# Changing a minibinder against a kirola-like protein from Salvia

The target is a kirola-like protein from Salvia incertae sedis.

Target sequence: MGKLASQTRIKWEGDLFHLFLFPYQFSEIAPQVVHSVDLLAGSWGTVGSIISWTYMFGGAKCVAKERIEAIDMKKKSITFKVIEGDLLKLYSEFKIICEMESDGDGEDKVYKCALEYEKRSDEAPEPTVFMDFLLNFMKDIERSRRLVPN

Starting binder sequence: SEEKKEILDLAKELRKTEPIEKQIPLLEEIFIRLKRLKKPNKDDIEKAIKKIKKIIKELKKDKDEEIKIVWRNWLTQSIISFLKKLDEEEEEEE

Computed backbone of the complex, before any changes:
């Protein structure tokens, strides 16, 4: 069982955690990176729901399916388990744990991400490239809000 | 910047290039252009090149075609992510 954790600061007015409960909003904010997020089973913001992401990674259009494994409303934490997609070609298990913290009362937020994974072989890399992608995407979200006309 | 856009275009072309032997000239051009960047410092550039070379070593090994596609996407994404980091640093300096 491997683990990788990192974080980034993001300025976001409103509830950052709400975006992760209702992630179709990501495709509205940054469609150049996340083309769509679709509910395949269950309900938005509900443990056990299955969602599909269509997104750009490595200049290619990728599709992944994730099951919501856990939600902690007090910690503002949500866990996605990858159940279908390219990551499963390298990993036999892959979970993305997202936690959002507010730094004070304003727009200052901290996005924390932990990846829990099992490699299919010793040749599978540490998922640092995917972690960097996730952190950069949060910065893309921040930038897209700043570029929206008044 | 224009230089970073050219590197990104080369990285996207690299993703479309099937055999590793045909990828070598594109990779050499990418490395030359990366080393010509005035920022970040040379240590950060060398770290990025080292990560790219590690992915290239894996692409040279026998792999199923589906797995090769994932590694190729991983290669291109590592370049994209590095270039995005440079854009953030330039914005902070201005």
């Amino acid at each position: 069982m491997g683990k990788l954790a990192s974080q980034t600061r993001i300025k976001w007015e409103g509830d950052l955690f709400h975006l992760f409960l209702f992630p179709y909003q990501f495709s509205e904010i940054a469609p150049q990176v996340v083309h769509s997020v679709d509910l395949l089973a269950g309900s938005w913001g509900t443990v056990g729901s299955i969602i599909s992401w269509t997104y750009m990674f490595g200049g290619a259009k990728c599709v992944a399916k994730e099951r919501i494994e856990a939600i902690d409303m007090k910690k503002k934490s949500i866990t996605f388990k990858v159940i279908e997609g390219d990551l499963l070609k390298l990993y036999s298990e892959f979970k993305i744990i997202c936690e959002m913290e507010s730094d004070g009362d304003g727009e200052d937020k901290v996005y924390k991400c932990a990846l829990e994974y099992e490699k299919r072989s010793d040749e599978a890399p540490e998922p640092t490239v995917f972690m960097d992608f996730l952190l950069n995407f949060m910065k893309d979200i921040e930038r897209s809000r700043r570029l929206v006309p008044n | 910047s224009e230089e970073k856009k050219e590197i990104l275009d080369l990285a996207k072309e690299l993703r479309k290039t099937e055999p590793i032997e045909k990828q070598i000239p594109l990779l050499e051009e990418i490395f030359i252009r990366l080393k010509r960047l005035k920022k970040p410092n040379k240590d950060d550039i060398e770290k990025a090149i080292k990560k790219i070379k590690k992915i290239i070593k894996e692409l040279k090994k026998d792999k199923d075609e589906e797995i090769k596609i994932v590694w190729r996407n991983w290669l291109t994404q590592s370049i994209i992510s590095f270039l995005k980091k440079l854009d953030e640093e330039e914005e902070e300096e201005e």

Every structure and every effect on binding described here comes from computation, with no experiment behind it.

1. After E58W+K63G, the predicted affinity for the target is about the same, so the starting design remains the parent. In the parent, binder Glu58 on helix 3 sits near the like-charged target Glu123, while binder Lys63, in a loop, forms a salt bridge with it. Trp58 replaces the repulsion with packing against Glu123, but Gly63 gives up the salt bridge, and binder Arg15 and Lys84 lose some packing. The gains and losses may simply cancel.

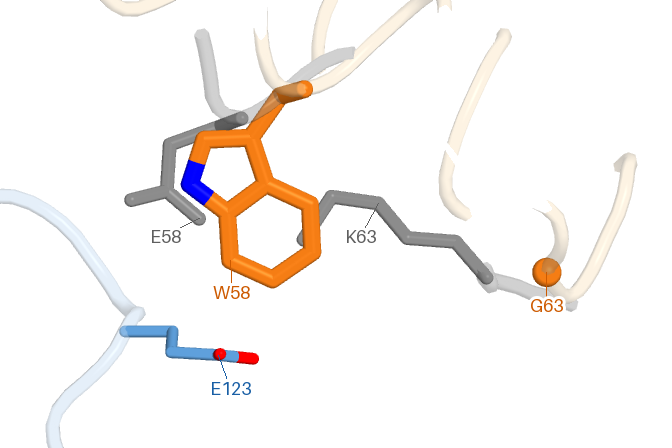
E58W+K63G beside target Glu123, with old side chains in gray, new ones in orange and target residues in blue. Here and below, any dashes link polar atoms that lie close in one sampled model; only those that persist from model to model count as bonds in the text.

2. For the K61N+Q77N variant, the predicted affinity declines sharply, and neither change is kept. Binder Lys61, in a loop, only grazes target Glu123. Binder Gln77 on helix 4 does much more, packing against target Phe57, Gly58, Val129 and Phe133 and hydrogen bonding to the Gly58 backbone. The variant has no reliable bound model, so its contacts are unknown. Asparagine has the same amide on a side chain one carbon shorter, and plausibly cannot reach as far.

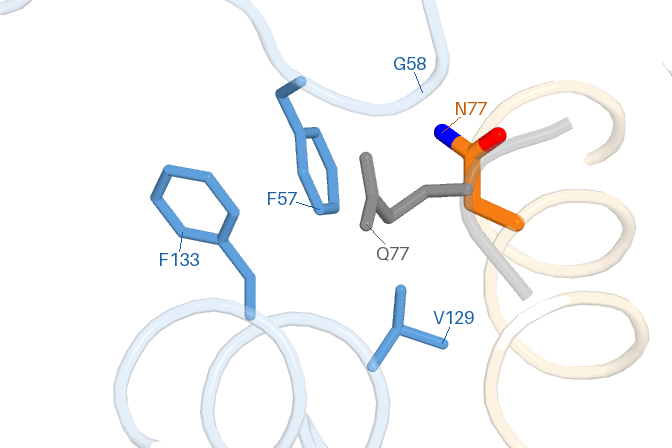
Q77N with target Phe57, Gly58, Val129 and Phe133.

3. Carrying R15Q+I67E, the binder is predicted to be weaker than the parent, which stays in place. Binder Arg15 on helix 1 hydrogen bonds to the backbone of target Gly58 and Gly59 and rests against Gly59 and Ala60. Binder Ile67 on helix 4 lies just at the edge of target Lys89 and Leu90. The variant cannot be placed on the target with confidence. The shorter glutamine may miss the glycine loop, or glutamate may be a poor neighbor for the nonpolar Leu90.

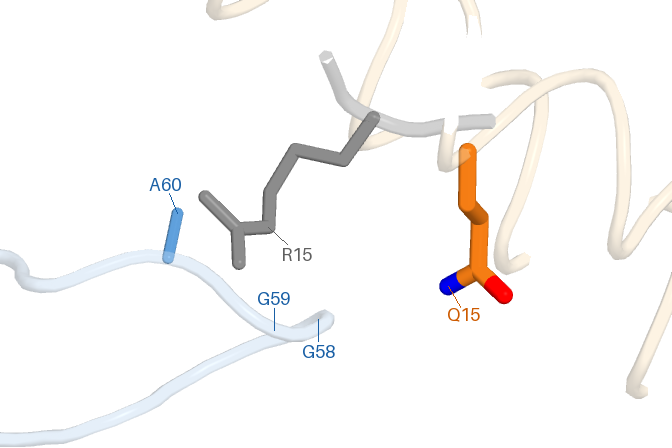
R15Q with target Gly58, Gly59 and Ala60.

4. The W74F+S81N variant's predicted affinity rises above the parent's, and it becomes the new parent. Both positions are on binder helix 4. Trp74 fills a hydrophobic patch formed by target Phe57, Leu87, Leu90, Tyr91, Pro125, Pro127, Val129 and Phe130. The smaller Phe74 keeps Phe57, Leu87, Leu90, Pro125 and Val129. Binder Ser81 hydrogen bonds to target Asn136, and Asn81 preserves that bond while adding one to the Val129 backbone and packing against Asp132. An amide can both donate and accept hydrogen bonds, which suits this polar rim, and the smaller ring may seat more comfortably. Either change could be responsible.

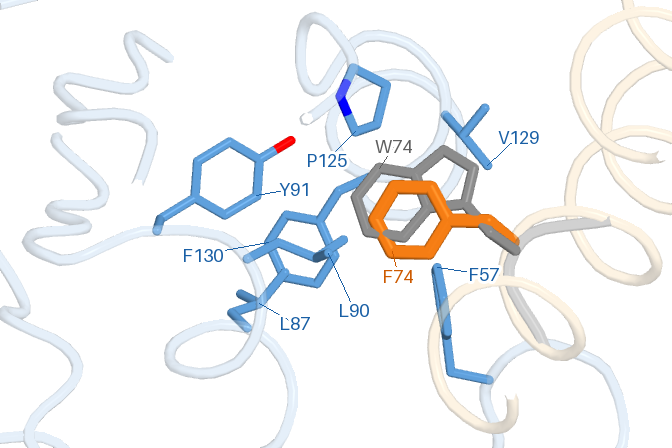
W74F among target Phe57, Leu87, Leu90, Tyr91, Pro125, Val129 and Phe130.

5. Carrying T76F+Q77E, the binder is expected to bind worse than the parent, and the changes are dropped. On binder helix 4, Phe76 touches only target Gly58, as threonine does, so its bulk finds no new partner. Glu77 retains the Gly58 backbone hydrogen bond and the packing against target Phe57, Val129 and Phe133, but no longer packs against Gly58. Nearby, binder Ser78 loses target Val129, and binder Asn81 loses both Val129 and Asp132. Burying a charge among nonpolar side chains is costly, which may explain the decline, although Phe76 could contribute.

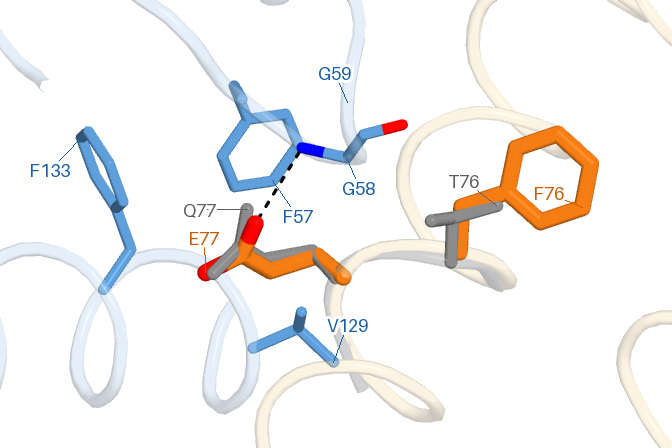
T76F+Q77E with target Phe57, Gly58, Gly59, Val129 and Phe133.

6. The binder with E66D+V70I is a comparable predicted hit to the parent, so the parent is retained. Both changes are conservative and lie early in binder helix 4. Asp66, like glutamate, packs against target Lys89 and forms a salt bridge with it. Ile70, like valine, lies against target Asp86, Lys89 and Leu90, and binder Ile67 picks up some packing with Lys89. This spot appears to tolerate small differences in size when the chemistry is preserved.

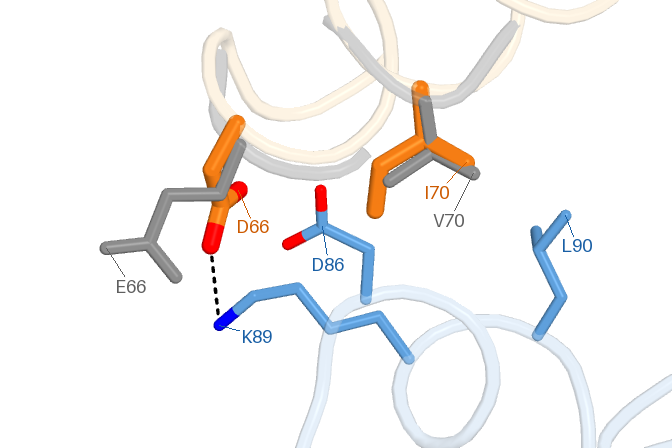
E66D+V70I with target Asp86, Lys89 and Leu90.

7. After N81R+E88Y, the predicted affinity is much lower, and the parent is unchanged. The variant removes binder Asn81, with its hydrogen bonds to target Val129 and Asn136, and binder Glu88, which lies against target Lys139 farther along helix 4. No dependable complex emerges. Arginine may be too long for the space that asparagine occupies, and tyrosine takes away a negative charge near a basic part of the target.

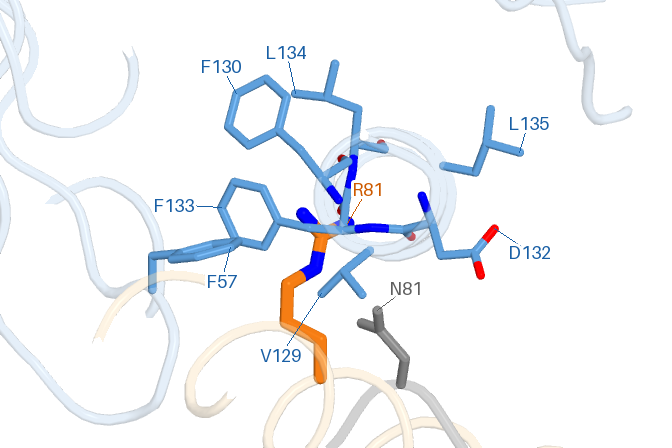
N81R laid onto the parent's pose, near target Phe57, Val129, Phe130, Asp132 and Phe133.

8. For the I67L+N73D variant, the computed affinity falls steeply, and both changes are discarded. Binder Ile67 has only glancing contact with target Lys89 and Leu90, while binder Asn73 on helix 4 packs against target Phe57. The variant's binding position is too uncertain to show contacts. Aspartate would put a negative charge beside an aromatic ring and near target Asp86, a plausible penalty, though an effect of Leu67 cannot be excluded.

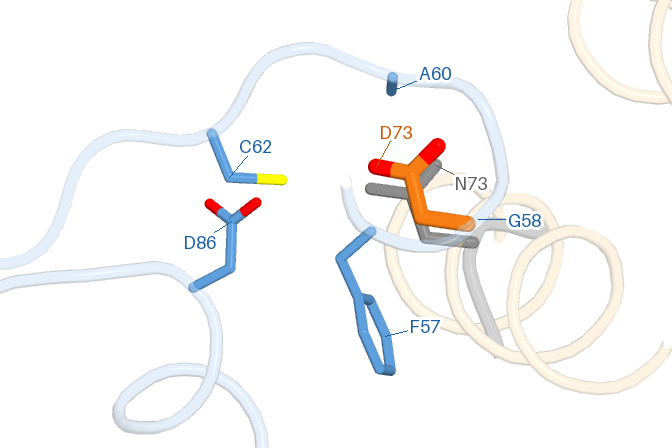
N73D laid onto the parent's pose, near target Phe57, Gly58, Ala60, Cys62 and Asp86.

9. Carrying R15A+I80M, the binder is probably no different from the parent in predicted strength, and the variant is not carried forward. Binder Arg15 packs against target Ala60 in this parent, whereas Ala15 touches Gly59. On helix 4, Met80 lies against target Gly58 just as isoleucine does, and binder Lys84 comes close to the like-charged target Arg143. Arginine therefore seems dispensable at position 15, which makes I67E the likelier, though unproven, problem in variant 3.

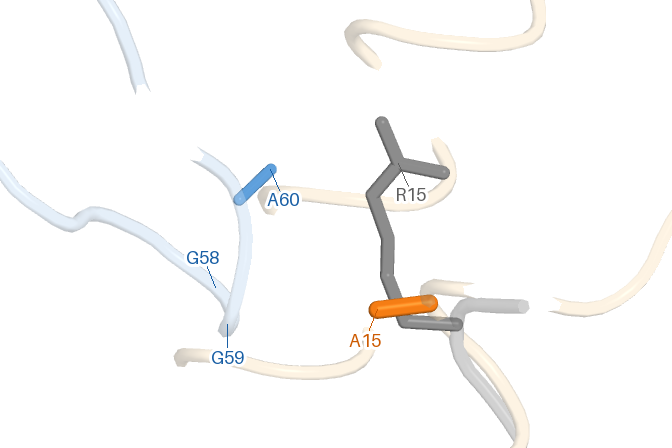
R15A with target Gly58, Gly59 and Ala60.

10. The E2Y+N73L variant's modelled affinity climbs above the parent's, and both changes carry forward. Binder position 2 on helix 1 makes no lasting target contact as either residue. At position 73, asparagine packs only against target Phe57, while leucine also reaches Gly58 and Asp86. Some packing is lost elsewhere, between binder Trp71 and target Leu90 and between binder Phe74 and Ser78 and target Val129. A nonpolar side chain suits the Phe57 ring, and leucine favors a helix, so Leu73 is the likelier source of the gain, although it is not tested alone.

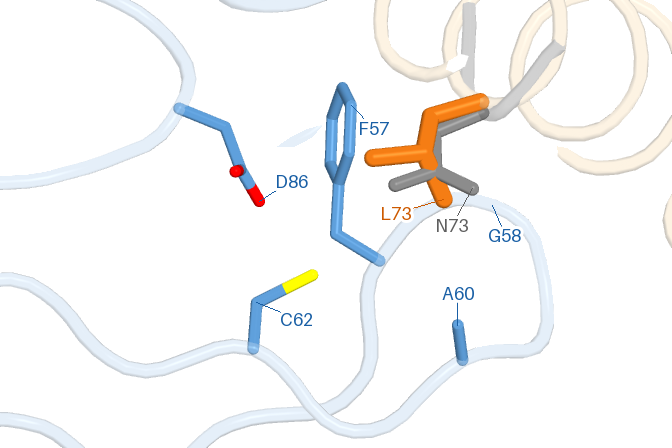
N73L with target Phe57, Gly58, Ala60, Cys62 and Asp86.

11. Carrying V70A+Q77R, the binder is predicted to bind far worse than the parent, and neither change survives. Binder Val70 covers target Asp86, Lys89 and Leu90, a surface that alanine is probably too small to fill. Arg77 would bring a long, charged side chain into the snug site that glutamine occupies between target Phe57, Gly58, Val129 and Phe133. Without a trustworthy bound model these remain inferences, but every variant that replaces Gln77 has now fared worse.

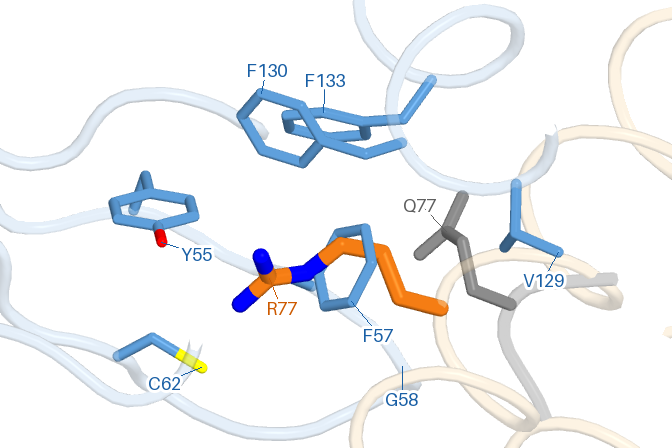
Q77R laid onto the parent's pose, near target Tyr55, Phe57, Gly58, Val129, Phe130 and Phe133.

12. The binder with F74I+E91Y is a much weaker predicted hit than the parent, which is kept. Binder Phe74 packs against target Phe57, Leu87, Leu90 and Pro125, and binder Glu91, near the end of helix 4, forms a salt bridge with target Arg143. The variant settles into no convincing pose. Isoleucine is hydrophobic but short and branched, so it may fill the patch less well than a flat ring, and tyrosine cannot make the salt bridge.

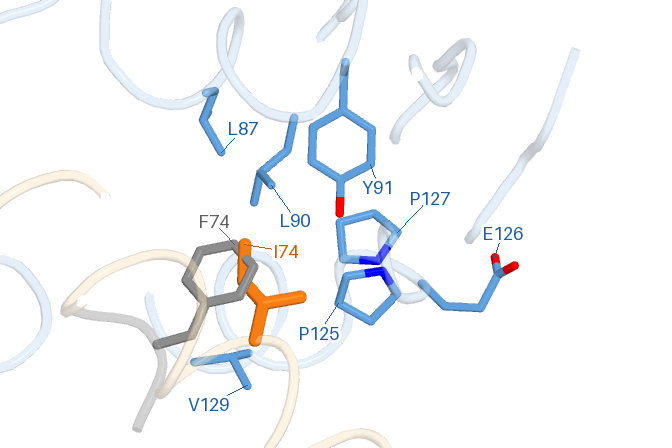
F74I with target Leu87, Leu90, Tyr91, Pro125, Pro127 and Val129.

13. After I67Y+N81I, the expected affinity is far lower, so the parent stands. Binder Tyr67 engages the target more than isoleucine does, packing against Leu90 and Glu123 and hydrogen bonding to the Ala124 backbone. Binder Lys51 also gains a salt bridge with target Asp132. However, Ile81 keeps only the packing against Asp132, because its side chain cannot hydrogen bond to target Val129 or Asn136. Binder Arg15 and Lys84 lose contacts too. The lost hydrogen bonds may outweigh the additions, or the bulky tyrosine may shift the binder.

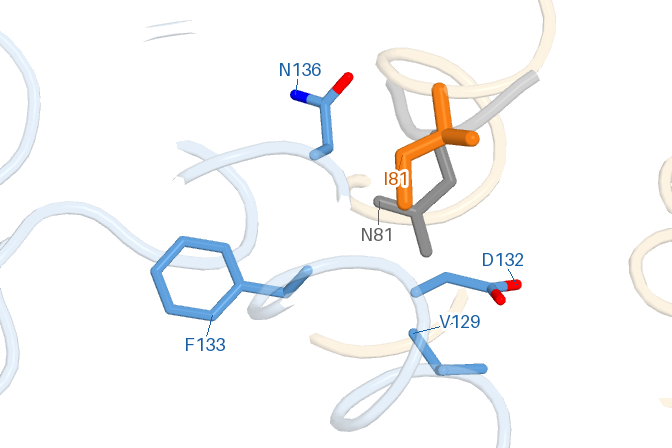
N81I with target Val129, Asp132, Phe133 and Asn136.

14. For the L73M+N81R variant, the predicted affinity drops heavily, and the changes are set aside. Binder Met73 keeps target Phe57 and Asp86 but loses Gly58. Binder Arg81 forms a salt bridge with target Asp132 and still hydrogen bonds to Asn136, but gives up the bond to the Val129 backbone. Binder Ile80 and Lys84 lose their packing against target Gly58 and Asn136, respectively, while binder Ile67 gains Leu90. Both variants with Arg81 do badly, suggesting that a salt bridge cannot replace the compact fit of asparagine, though each carries a second change.

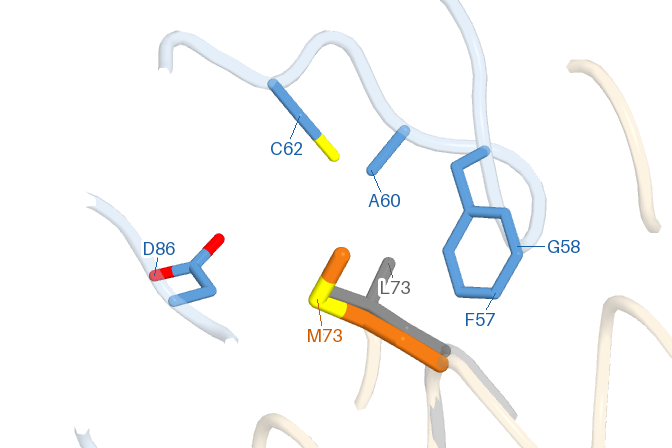
L73M with target Phe57, Gly58, Ala60, Cys62 and Asp86.

15. Carrying R15G+N41D, the binder is predicted to be stronger than the parent and takes its place. In the parent, binder Arg15 hydrogen bonds to the backbone of target Gly58 and Gly59 and packs against Gly59 and Ala60. Gly15 keeps none of this, and binder Ile80 also loses target Gly58. Binder position 41, in a loop, has no persistent target contact before or after. The contacts do not explain the improvement, and neither change can be singled out.

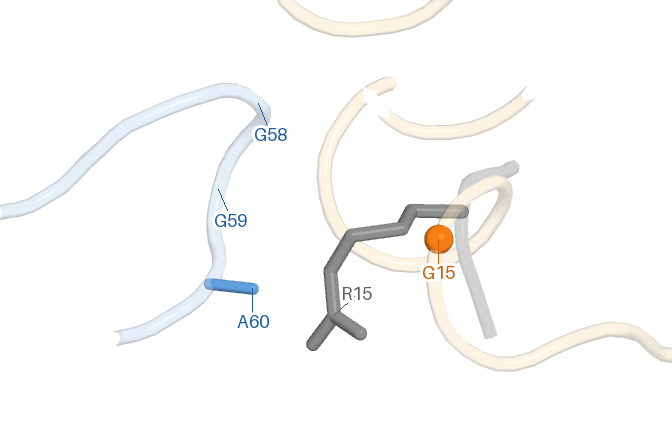
R15G with target Gly58, Gly59 and Ala60.

16. The K51E+K84R variant's predicted affinity sinks below the parent's, and it is not adopted. Binder position 51 on helix 3 makes no steady contact as either residue. On helix 4, Arg84 keeps lysine's packing against target Asn136 and its salt bridge with Asp140, and adds a hydrogen bond to the Asn136 backbone. It also brings its positive charge close to target Arg143. Binder Glu88 loses target Lys139, while binder Glu66 gains a salt bridge with Lys89 and binder Phe74 regains Val129. Repulsion from Arg143 may offset these gains, or the charge reversal at position 51 may matter indirectly.

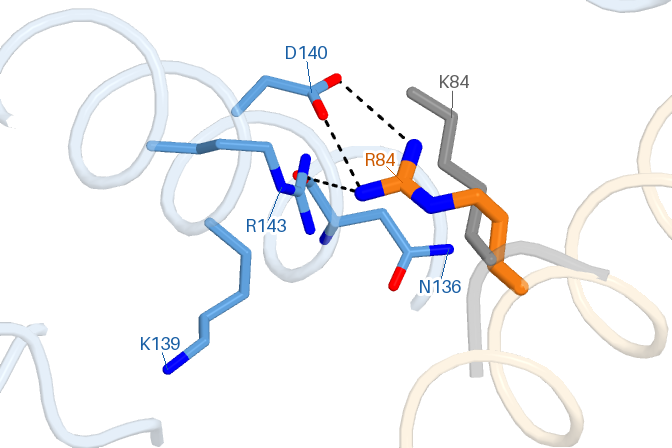
K84R with target Asn136, Lys139, Asp140 and Arg143.

The best design overall is variant 15, which carries E2Y+R15G+N41D+N73L+W74F+S81N. It is predicted to bind far better than the starting design, and its interface is modelled with confidence.

Final binder sequence: SYEKKEILDLAKELGKTEPIEKQIPLLEEIFIRLKRLKKPDKDDIEKAIKKIKKIIKELKKDKDEEIKIVWRLFLTQSIINFLKKLDEEEEEEE

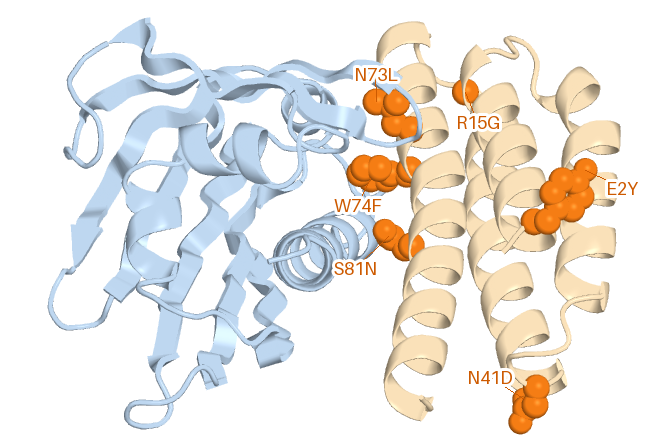
The final complex, with the target in pale blue, the binder in pale orange and the side chains that differ from the start as orange spheres.

The predictions favor an interface carried by binder helix 4, with a nonpolar center. They favor an aromatic ring at position 74 against target Phe57, Leu87, Leu90 and Pro125, leucine at 73 against target Phe57, Gly58, Cys62 and Asp86, and valine or isoleucine at 70 over target Leu90. Beside these, they favor neutral amides of the right length: Gln77 to reach the target Gly58 backbone, and Asn81 to link the target Val129 backbone and Asn136. At the edges, the favored designs match charges, with an acid at binder position 66 near target Lys89, Lys84 facing target Asp140, and Glu88 and Glu91 facing target Lys139 and Arg143. Position 15 appears to need no target contact.

The predictions disfavor variants with an acid at 73, a shorter or charged side chain at 77, isoleucine at 74, arginine or isoleucine at 81, or arginine at 84, and no variant that replaces Ile67 improves. Because all changes come in pairs, each of these preferences is an inference about one member of a pair.